Researcher: How does a small helical binder hold a surface that mixes an aromatic ring, Tyr, with acidic, basic and amide side chains? That is the problem posed by this DUF2690 domain-containing protein from Streptomyces.

The target sequence is: MALTVAVVGGVAPVLVSDWLAPDPSSCPGSGCGGKAPQSAGCDADAVSLEPPRDNPVRLMVRYNERCDAVWAKVIRARAGDKVTIRVAGGDAESEVVNYGRDQYTRMTYAPGSFTATACAVPSTQSPRTWTKYCTEAEPRSPWR

The starting 91-residue minibinder is: MSELKKQVIEYLRELLEIFKKNPRKVENEMMKGFDKLVNKLLIKKGIEPKVYSFEEVKELLSRLFSGKEKEEVLRLLDEVMKIYEEEQRRY

Computed backbone of the complex, before any changes:
Amino acid sequence: MALTVAVVGGVAPVLVSDWLAPDPSSCPGSGCGGKAPQSAGCDADAVSLEPPRDNPVRLMVRYNERCDAVWAKVIRARAGDKVTIRVAGGDAESEVVNYGRDQYTRMTYAPGSFTATACAVPSTQSPRTWTKYCTEAEPRSPWR
Amino acid sequence: MSELKKQVIEYLRELLEIFKKNPRKVENEMMKGFDKLVNKLLIKKGIEPKVYSFEEVKELLSRLFSGKEKEEVLRLLDEVMKIYEEEQRRY
């Protein structure tokens, strides 16, 4: 409750330290949110959910249970297109396709009972023949 | 202007060195710095800054550079983008 670190006799500033000390934000672990999956070591053993039909840019959700994380990736997009991921009740990440046709988001925290929504959003810079496409993922999704 | 052109070439040389040394650790963030420099150059030339494709950037640099500098910047860009695109697709 109080955030004071005042030390008074036998009651130390330990009260403030208690809620500061239990921030075990490690990655791999529960601290992967906002980190890049490759450099955090979460990409090589991740699994994918790629909807097989009507998926204009090959949007997929990537999931690594070891990292408690999901992220989204597109493969057949174009410059200016966006890829997003959001965990219900949690955080969101987004990224713009800069070069080539591929892009991925940073990881977002996905604890054991998550529901995540990934979307591909066509650029406003140029016309596309497709419109915003989304898919949902959860731990029981048919990951591959 | 000459300073921005030098910075573009030097950034590409640095990227290529990093990418050759660590191809499996190539990330989006490394290209964002290049994007920033290109946009600065485009603004100086009165060209709309936006997200351009690789082919569009190549065409723009081909128009903005000349002589030996043109040959070098296009060579560096091709090498950098080849590694970047291959690594982005690997996973």

Modeller: Every structure and outcome here is computed, with no measured affinity behind it. Each round is compared with the best design so far, and every swap is in the binder.

Researcher: Take V51N. The binder's loop residue Val51 rests against target Ala79, Gly80, Val96 and Asn98, and its backbone hydrogen-bonds to target Gln125.

Modeller: That is predicted to be severely damaging, and the binder can no longer be placed reliably. A polar amide probably suits this largely nonpolar patch poorly.

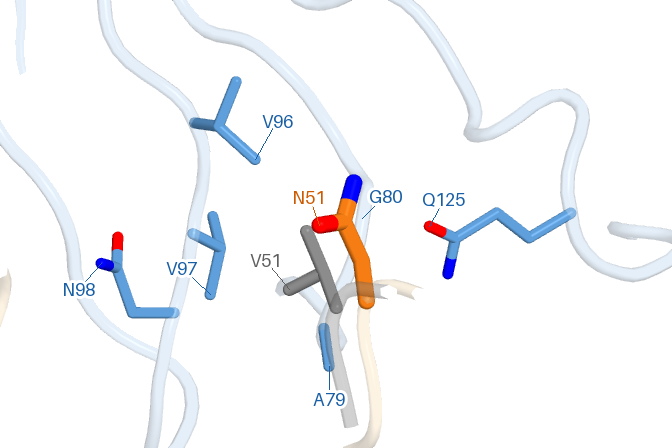
V51N overlaid on the earlier pose near target Ala79, Gly80, Val96 and Asn98, with the old side chain gray, the new orange and target residues blue. These views use one predicted model apiece and draw its polar contacts as dashes; the text goes by what most predictions agree on, which may be fewer bonds.

Researcher: What about Y52R/Q88E? Loop residue Tyr52 grazes target Tyr99, while Gln88, in helix 4, lies against target Tyr104.

Modeller: The calculation disfavors the pair and finds no dependable pose. Glu88 might be repelled by target Asp102, but either swap could be responsible.

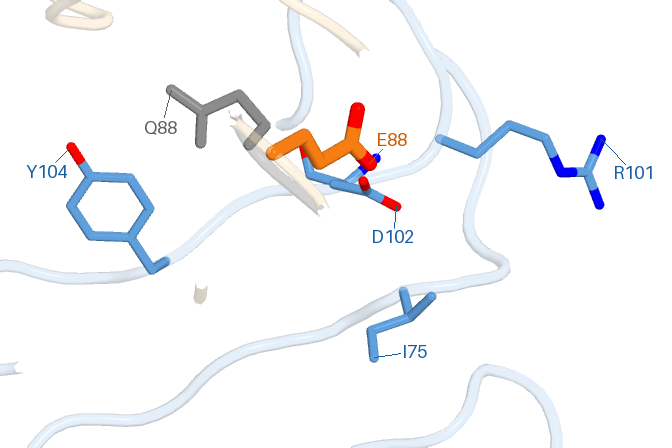
Q88E overlaid on the earlier pose near target Asp102 and Tyr104.

Researcher: And K32I/Q88L? Lys32, in helix 2, forms a salt bridge with target Glu95, and Gln88 touches target Tyr104.

Modeller: By the model, this variant is far less likely to bind, and its placement is uncertain. Both replacements are hydrocarbons, so losing polar partners for the target is a plausible cause.

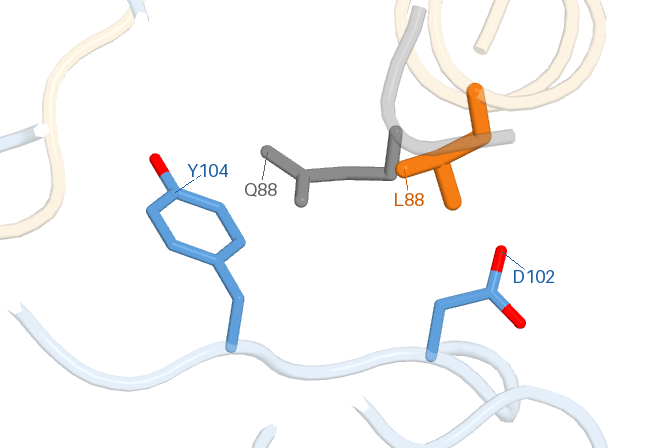
Q88L overlaid on the earlier pose near target Asp102 and Tyr104.

Researcher: Consider E29R/K32R, both in helix 2. Glu29 pairs with target Arg106, and Lys32 with target Glu95.

Modeller: This is predicted to boost binding and becomes the best design so far. Arg32 keeps the salt bridge, while Arg29 meets target Trp19. The pose shifts, bringing binder Ile18 onto target Val16 and Leu20 and pairing binder Glu27 with target Arg106. Those gains may outweigh having both arginines near that positive charge.

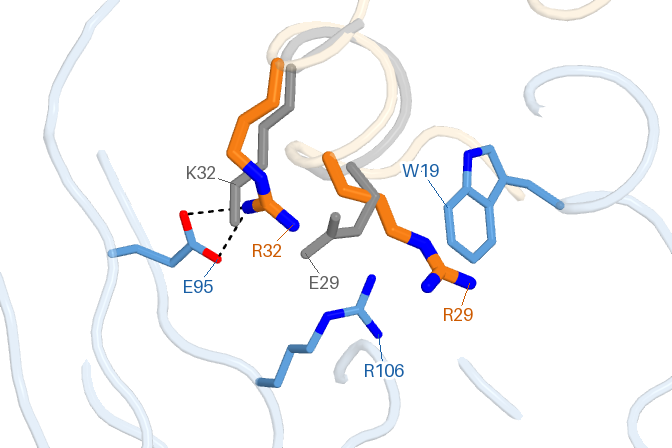
E29R/K32R near target Trp19, Glu95 and Arg106, with the old binder overlaid on the new pose.

Researcher: What does Y91A do? The terminal Tyr91 now contacts target Gln38, Asp43 and Tyr104, with backbone hydrogen bonds to target Arg62 and Trp71.

Modeller: It is strongly favored by the calculation and carried forward. Ala91 retains the backbone bonds and the Tyr104 contact, so a smaller side chain may let the terminus settle more easily. Binder Arg29 also leaves target Trp19 and pairs with target Glu95.

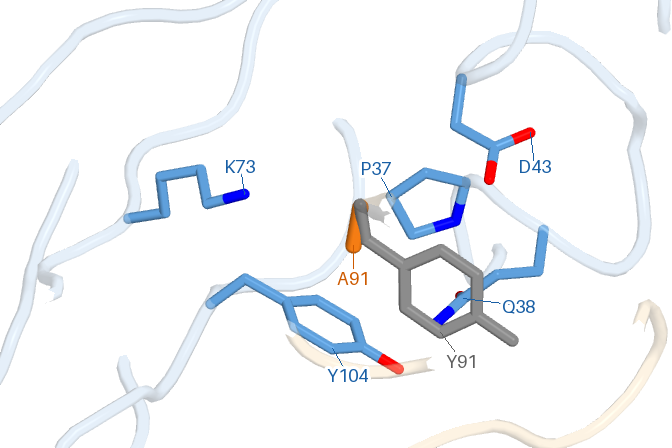
Y91A near target Gln38, Asp43, Lys73 and Tyr104.

Researcher: How about D35E? Asp35, in helix 2, hydrogen-bonds to target Asn98 and Tyr99.

Modeller: It is predicted to be tolerated, without a gain, so Asp stays. The longer acid loses the bond to Tyr99 but still leans on it and bonds to Asn98, which apparently suffices.

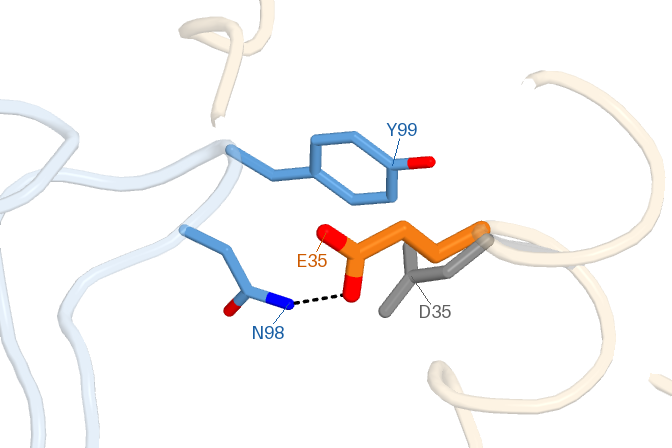
D35E beside target Asn98 and Tyr99, with the old binder overlaid on the new pose.

Researcher: Take R32I/V57W/R90Y. Arg32 pairs with target Glu95, Val57 in helix 3 brushes target Tyr99, and the backbone of Arg90 bonds to target Arg62.

Modeller: Together they are predicted to diminish binding sharply. Trp57 reaches Tyr99, but Ile32 has no lasting partner, Tyr90 loses the backbone bond, and binder Asn28 loses its bonds to target Gln103 and Tyr104. Ile32 has featured in both this and an earlier large drop, making it a suspect, though never in isolation.

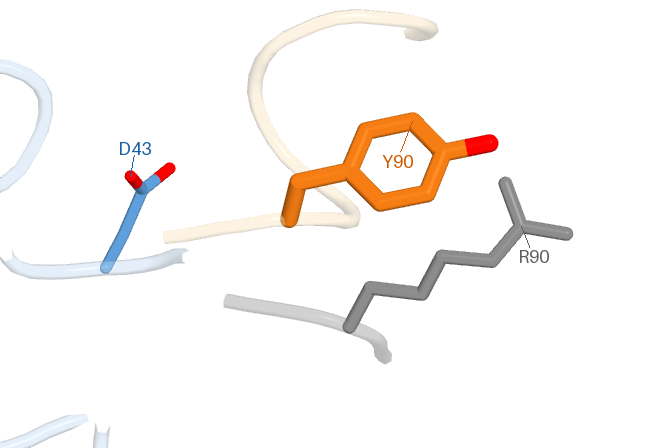
R90Y near target Asp43.

Researcher: And R29H/E87A? Arg29 pairs with target Glu95 and lies against target Arg106. Glu87, in helix 4, scarcely reaches target Gln38.

Modeller: The calculation is indifferent, and neither is kept. His29 hydrogen-bonds to Arg106, perhaps offsetting the lost salt bridge, and Ala87 stays peripheral.

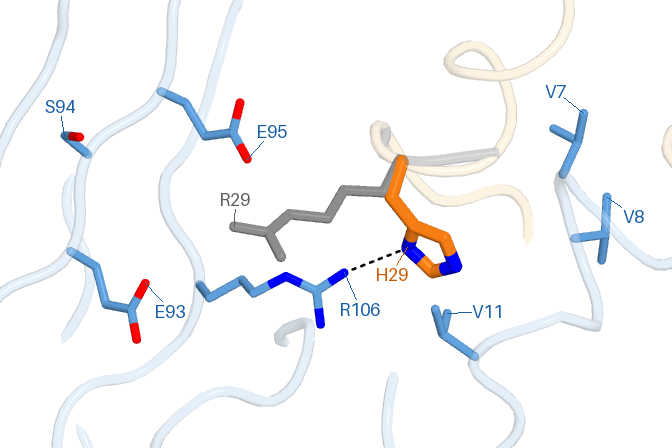
R29H near target Glu95 and Arg106.

Researcher: What of K25N/E27D/Q88K? In the loop before helix 2, Lys25 skims target Gln38, and Glu27 contacts target Ala36 and Arg106. Gln88 hydrogen-bonds to target Tyr104.

Modeller: The trio is predicted to be advantageous and becomes the best design so far. Lys88 bonds to the backbones of target Asn98 and Asp102 and lies along Gln103 and Tyr104. Asp27 retains its salt bridge to Arg106, Asn25 has no steady partner, and binder helix 1 meets target Leu20. A long amine plausibly suits those backbone oxygens, although the credit cannot be divided.

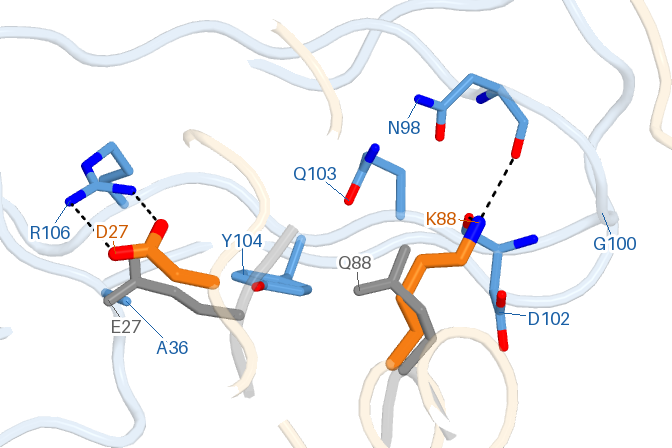
Q88K and E27D near target Asn98, Asp102, Tyr104 and Arg106, with the old binder overlaid on the new pose.

Researcher: Consider Y52K/F54L/A91G. Tyr52 and Phe54 both make backbone bonds with target Tyr99, which Phe54 also presses against. Ala91 touches target Tyr104.

Modeller: The model finds binding much less likely. Both bonds to Tyr99 disappear, though Leu54 still touches it, and Gly91 loses Tyr104. Looser anchoring at both places may explain the drop.

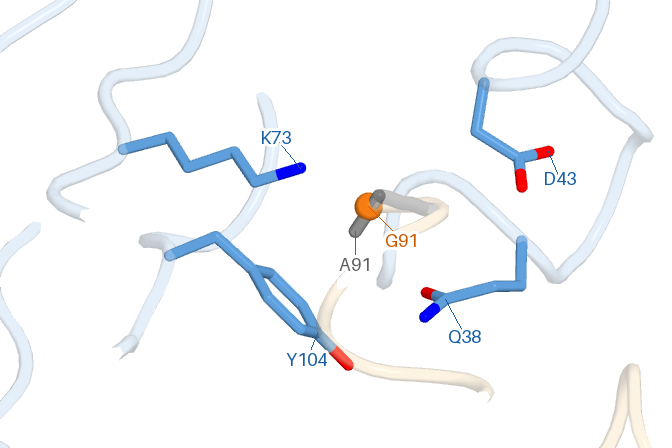
A91G near target Lys73 and Tyr104.

Researcher: How does V26S/R32N/G33Y fare? Arg32 pairs with target Glu95. Val26 only grazes target Gln38 and Tyr104, as Gly33 does target Trp19.

Modeller: Predicted binding is about unchanged, so none is adopted. Ser26 remains marginal and Tyr33 finds no stable contact. Asn32 hydrogen-bonds to Glu95, suggesting that a neutral donor can stand in for the charge.

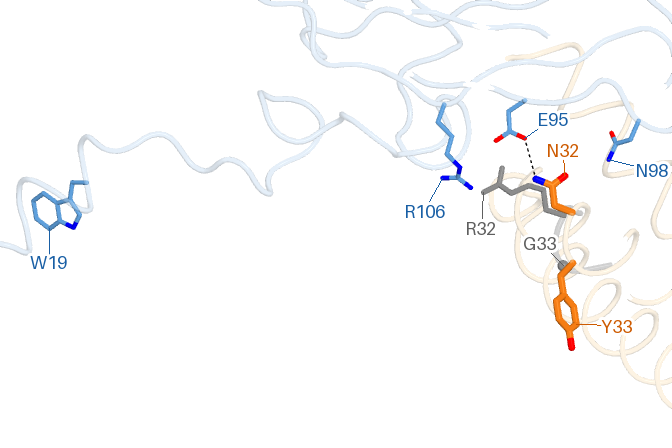
R32N and G33Y near target Trp19, Glu95 and Arg106.

Researcher: And K50R? The loop residue Lys50 rests on target Gln125.

Modeller: The calculation treats it as neutral, and Lys stays. Arg50 adds hydrogen bonds to the backbone of target Gln125 and to target Ser126, perhaps merely replacing bonds to water.

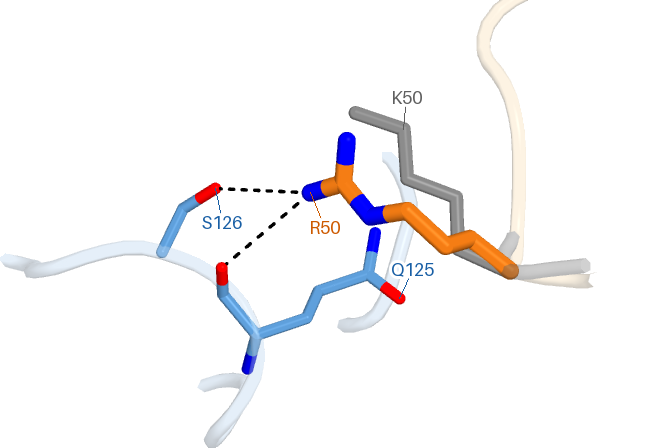
K50R beside target Gln125 and Ser126.

Researcher: Take R24F/N28R/K88Y. Arg24 brushes target Gln38. Asn28, in helix 2, bonds to target Gln103, Tyr104 and Arg106, and Lys88 to the backbones of target Asn98 and Asp102.

Modeller: This combination is heavily disfavored by the calculation. The pose moves, Phe24 meets Gln38, Arg28 pairs with target Glu95, and Tyr88 bonds to Gln103. These probably fail to replace the two hydrogen-bond networks lost.

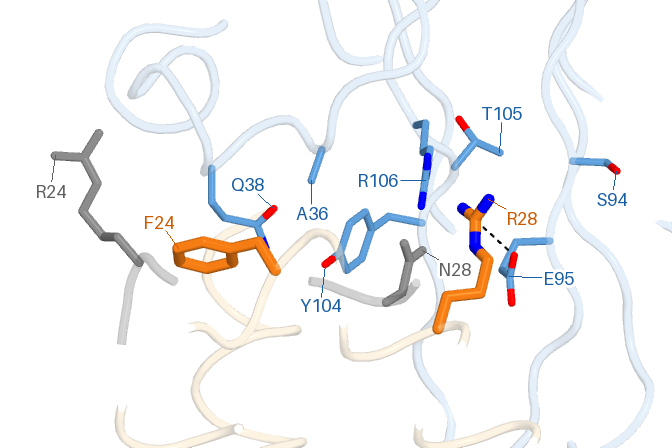
N28R and R24F near target Gln38, Glu95, Tyr104 and Arg106.

Researcher: What about N28V alone? Besides making those hydrogen bonds, Asn28 lies against target Glu95 and Tyr104.

Modeller: It is predicted to diminish binding. Val28 keeps only the Glu95 contact. With Arg also losing the network, the inference is that a short amide fits here particularly well.

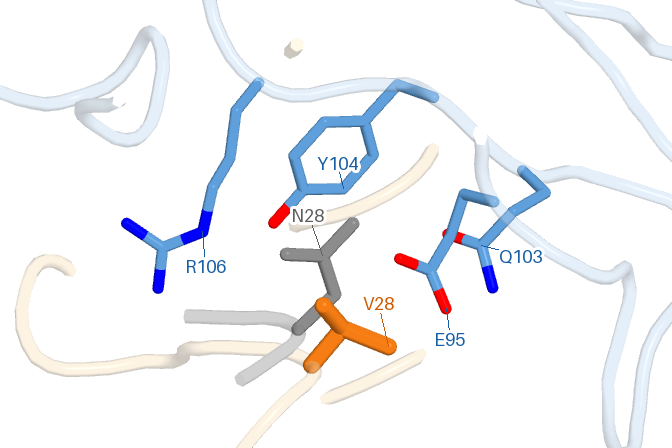
N28V near target Glu95, Gln103, Tyr104 and Arg106.

Researcher: And L15R? Leu15, in helix 1, sits against target Leu20.

Modeller: The model predicts little difference, so Leu remains. Arg15 has no lasting partner, and binder Tyr11 and Glu14 also leave Leu20. That patch may contribute little, or a regained salt bridge from binder Arg29 to target Glu95 may compensate.

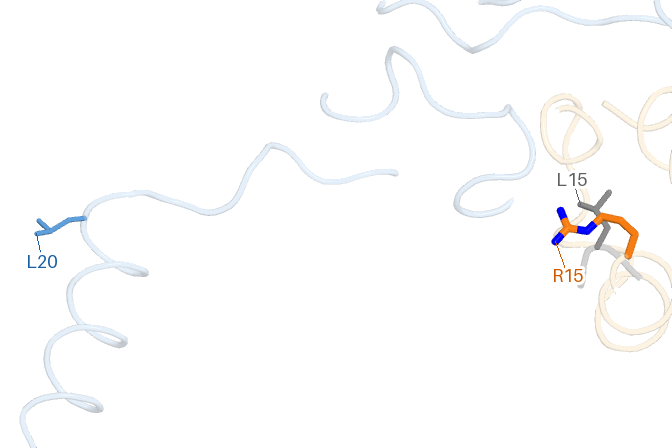
L15R near target Leu20.

Researcher: Consider E14A/Y52K/K88Q. Glu14 touches target Leu20, the backbone of Tyr52 bonds to target Tyr99, and Lys88 bonds to target Asn98 and Asp102.

Modeller: This variant is less likely to bind, by the model. In a shifted pose, Ala14 loses contact while Lys52 keeps the backbone bond. Gln88 bonds to Asp102 and target Gln103 but misses Asn98. That fits a preference for Lys88, although Lys52 also appeared in an earlier drop.

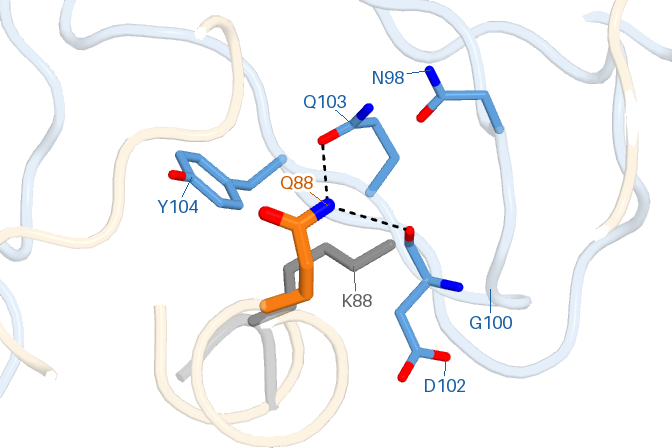
K88Q near target Asn98, Asp102, Gln103 and Tyr104.

Researcher: How about Y11S/F54K/R90Y? Tyr11 covers target Val16, Trp19 and Leu20. Phe54 contacts target Tyr99 through side chain and backbone, and Arg90 skims target Arg62.

Modeller: These are predicted to be tolerated, with no advantage, and are not kept. Ser11 hardly reaches the target, Lys54 still lies on Tyr99, and the backbone of Tyr90 bonds to Arg62. The helix 1 contacts again look dispensable, and position 54 apparently need not be aromatic.

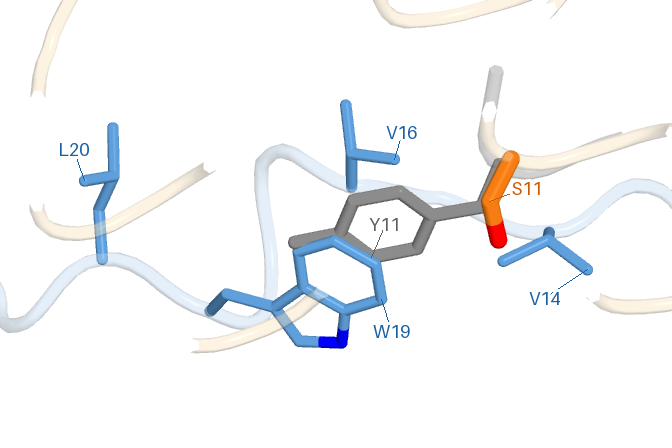
Y11S near target Val16, Trp19 and Leu20.

Researcher: Which design comes out best overall?

Modeller: The one carrying K25N/E27D/E29R/K32R/Q88K/Y91A, predicted to bind far better than the start, with a confidently modelled interface.

Its sequence is: MSELKKQVIEYLRELLEIFKKNPRNVDNRMMRGFDKLVNKLLIKKGIEPKVYSFEEVKELLSRLFSGKEKEEVLRLLDEVMKIYEEEKRRA

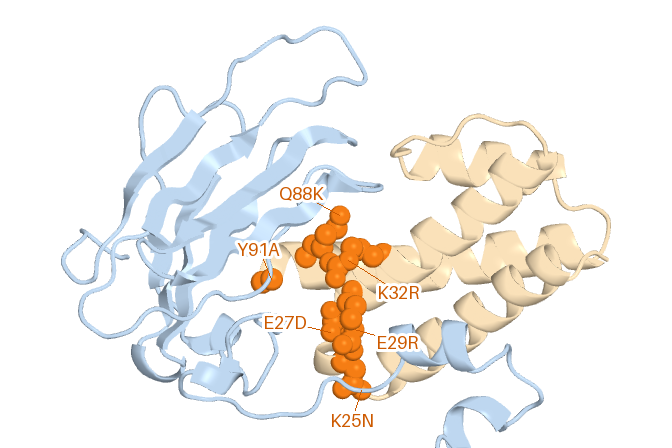
The final complex, with the target pale blue, the binder pale orange and side chains that differ from the start as orange spheres.

Researcher: So what does this target want from a binder?

Modeller: The predictions favor a nonpolar Val51 against target Ala79, Gly80 and Val96, a short amide at binder position 28 bonding to target Gln103, Tyr104 and Arg106, and a small Ala91 whose backbone meets target Arg62 and Trp71. Single swaps support each.

Combined swaps suggest a hydrogen-bond donor at binder position 32 for target Glu95, and Lys88 for the backbone around target Asp102. The best model also surrounds target Tyr99 with binder Met31, Phe34, Asp35, Phe54, Val57, Met81 and Tyr84, and pairs binder Asp27 with target Arg106.

The predictions argue against Asn at binder position 51 and Val at 28 and, less directly, against Arg28, Ile32, Gly91, or an acidic or hydrophobic residue at 88. Extra hydrogen bonds from position 50 and packing against target Leu20 show little computed benefit.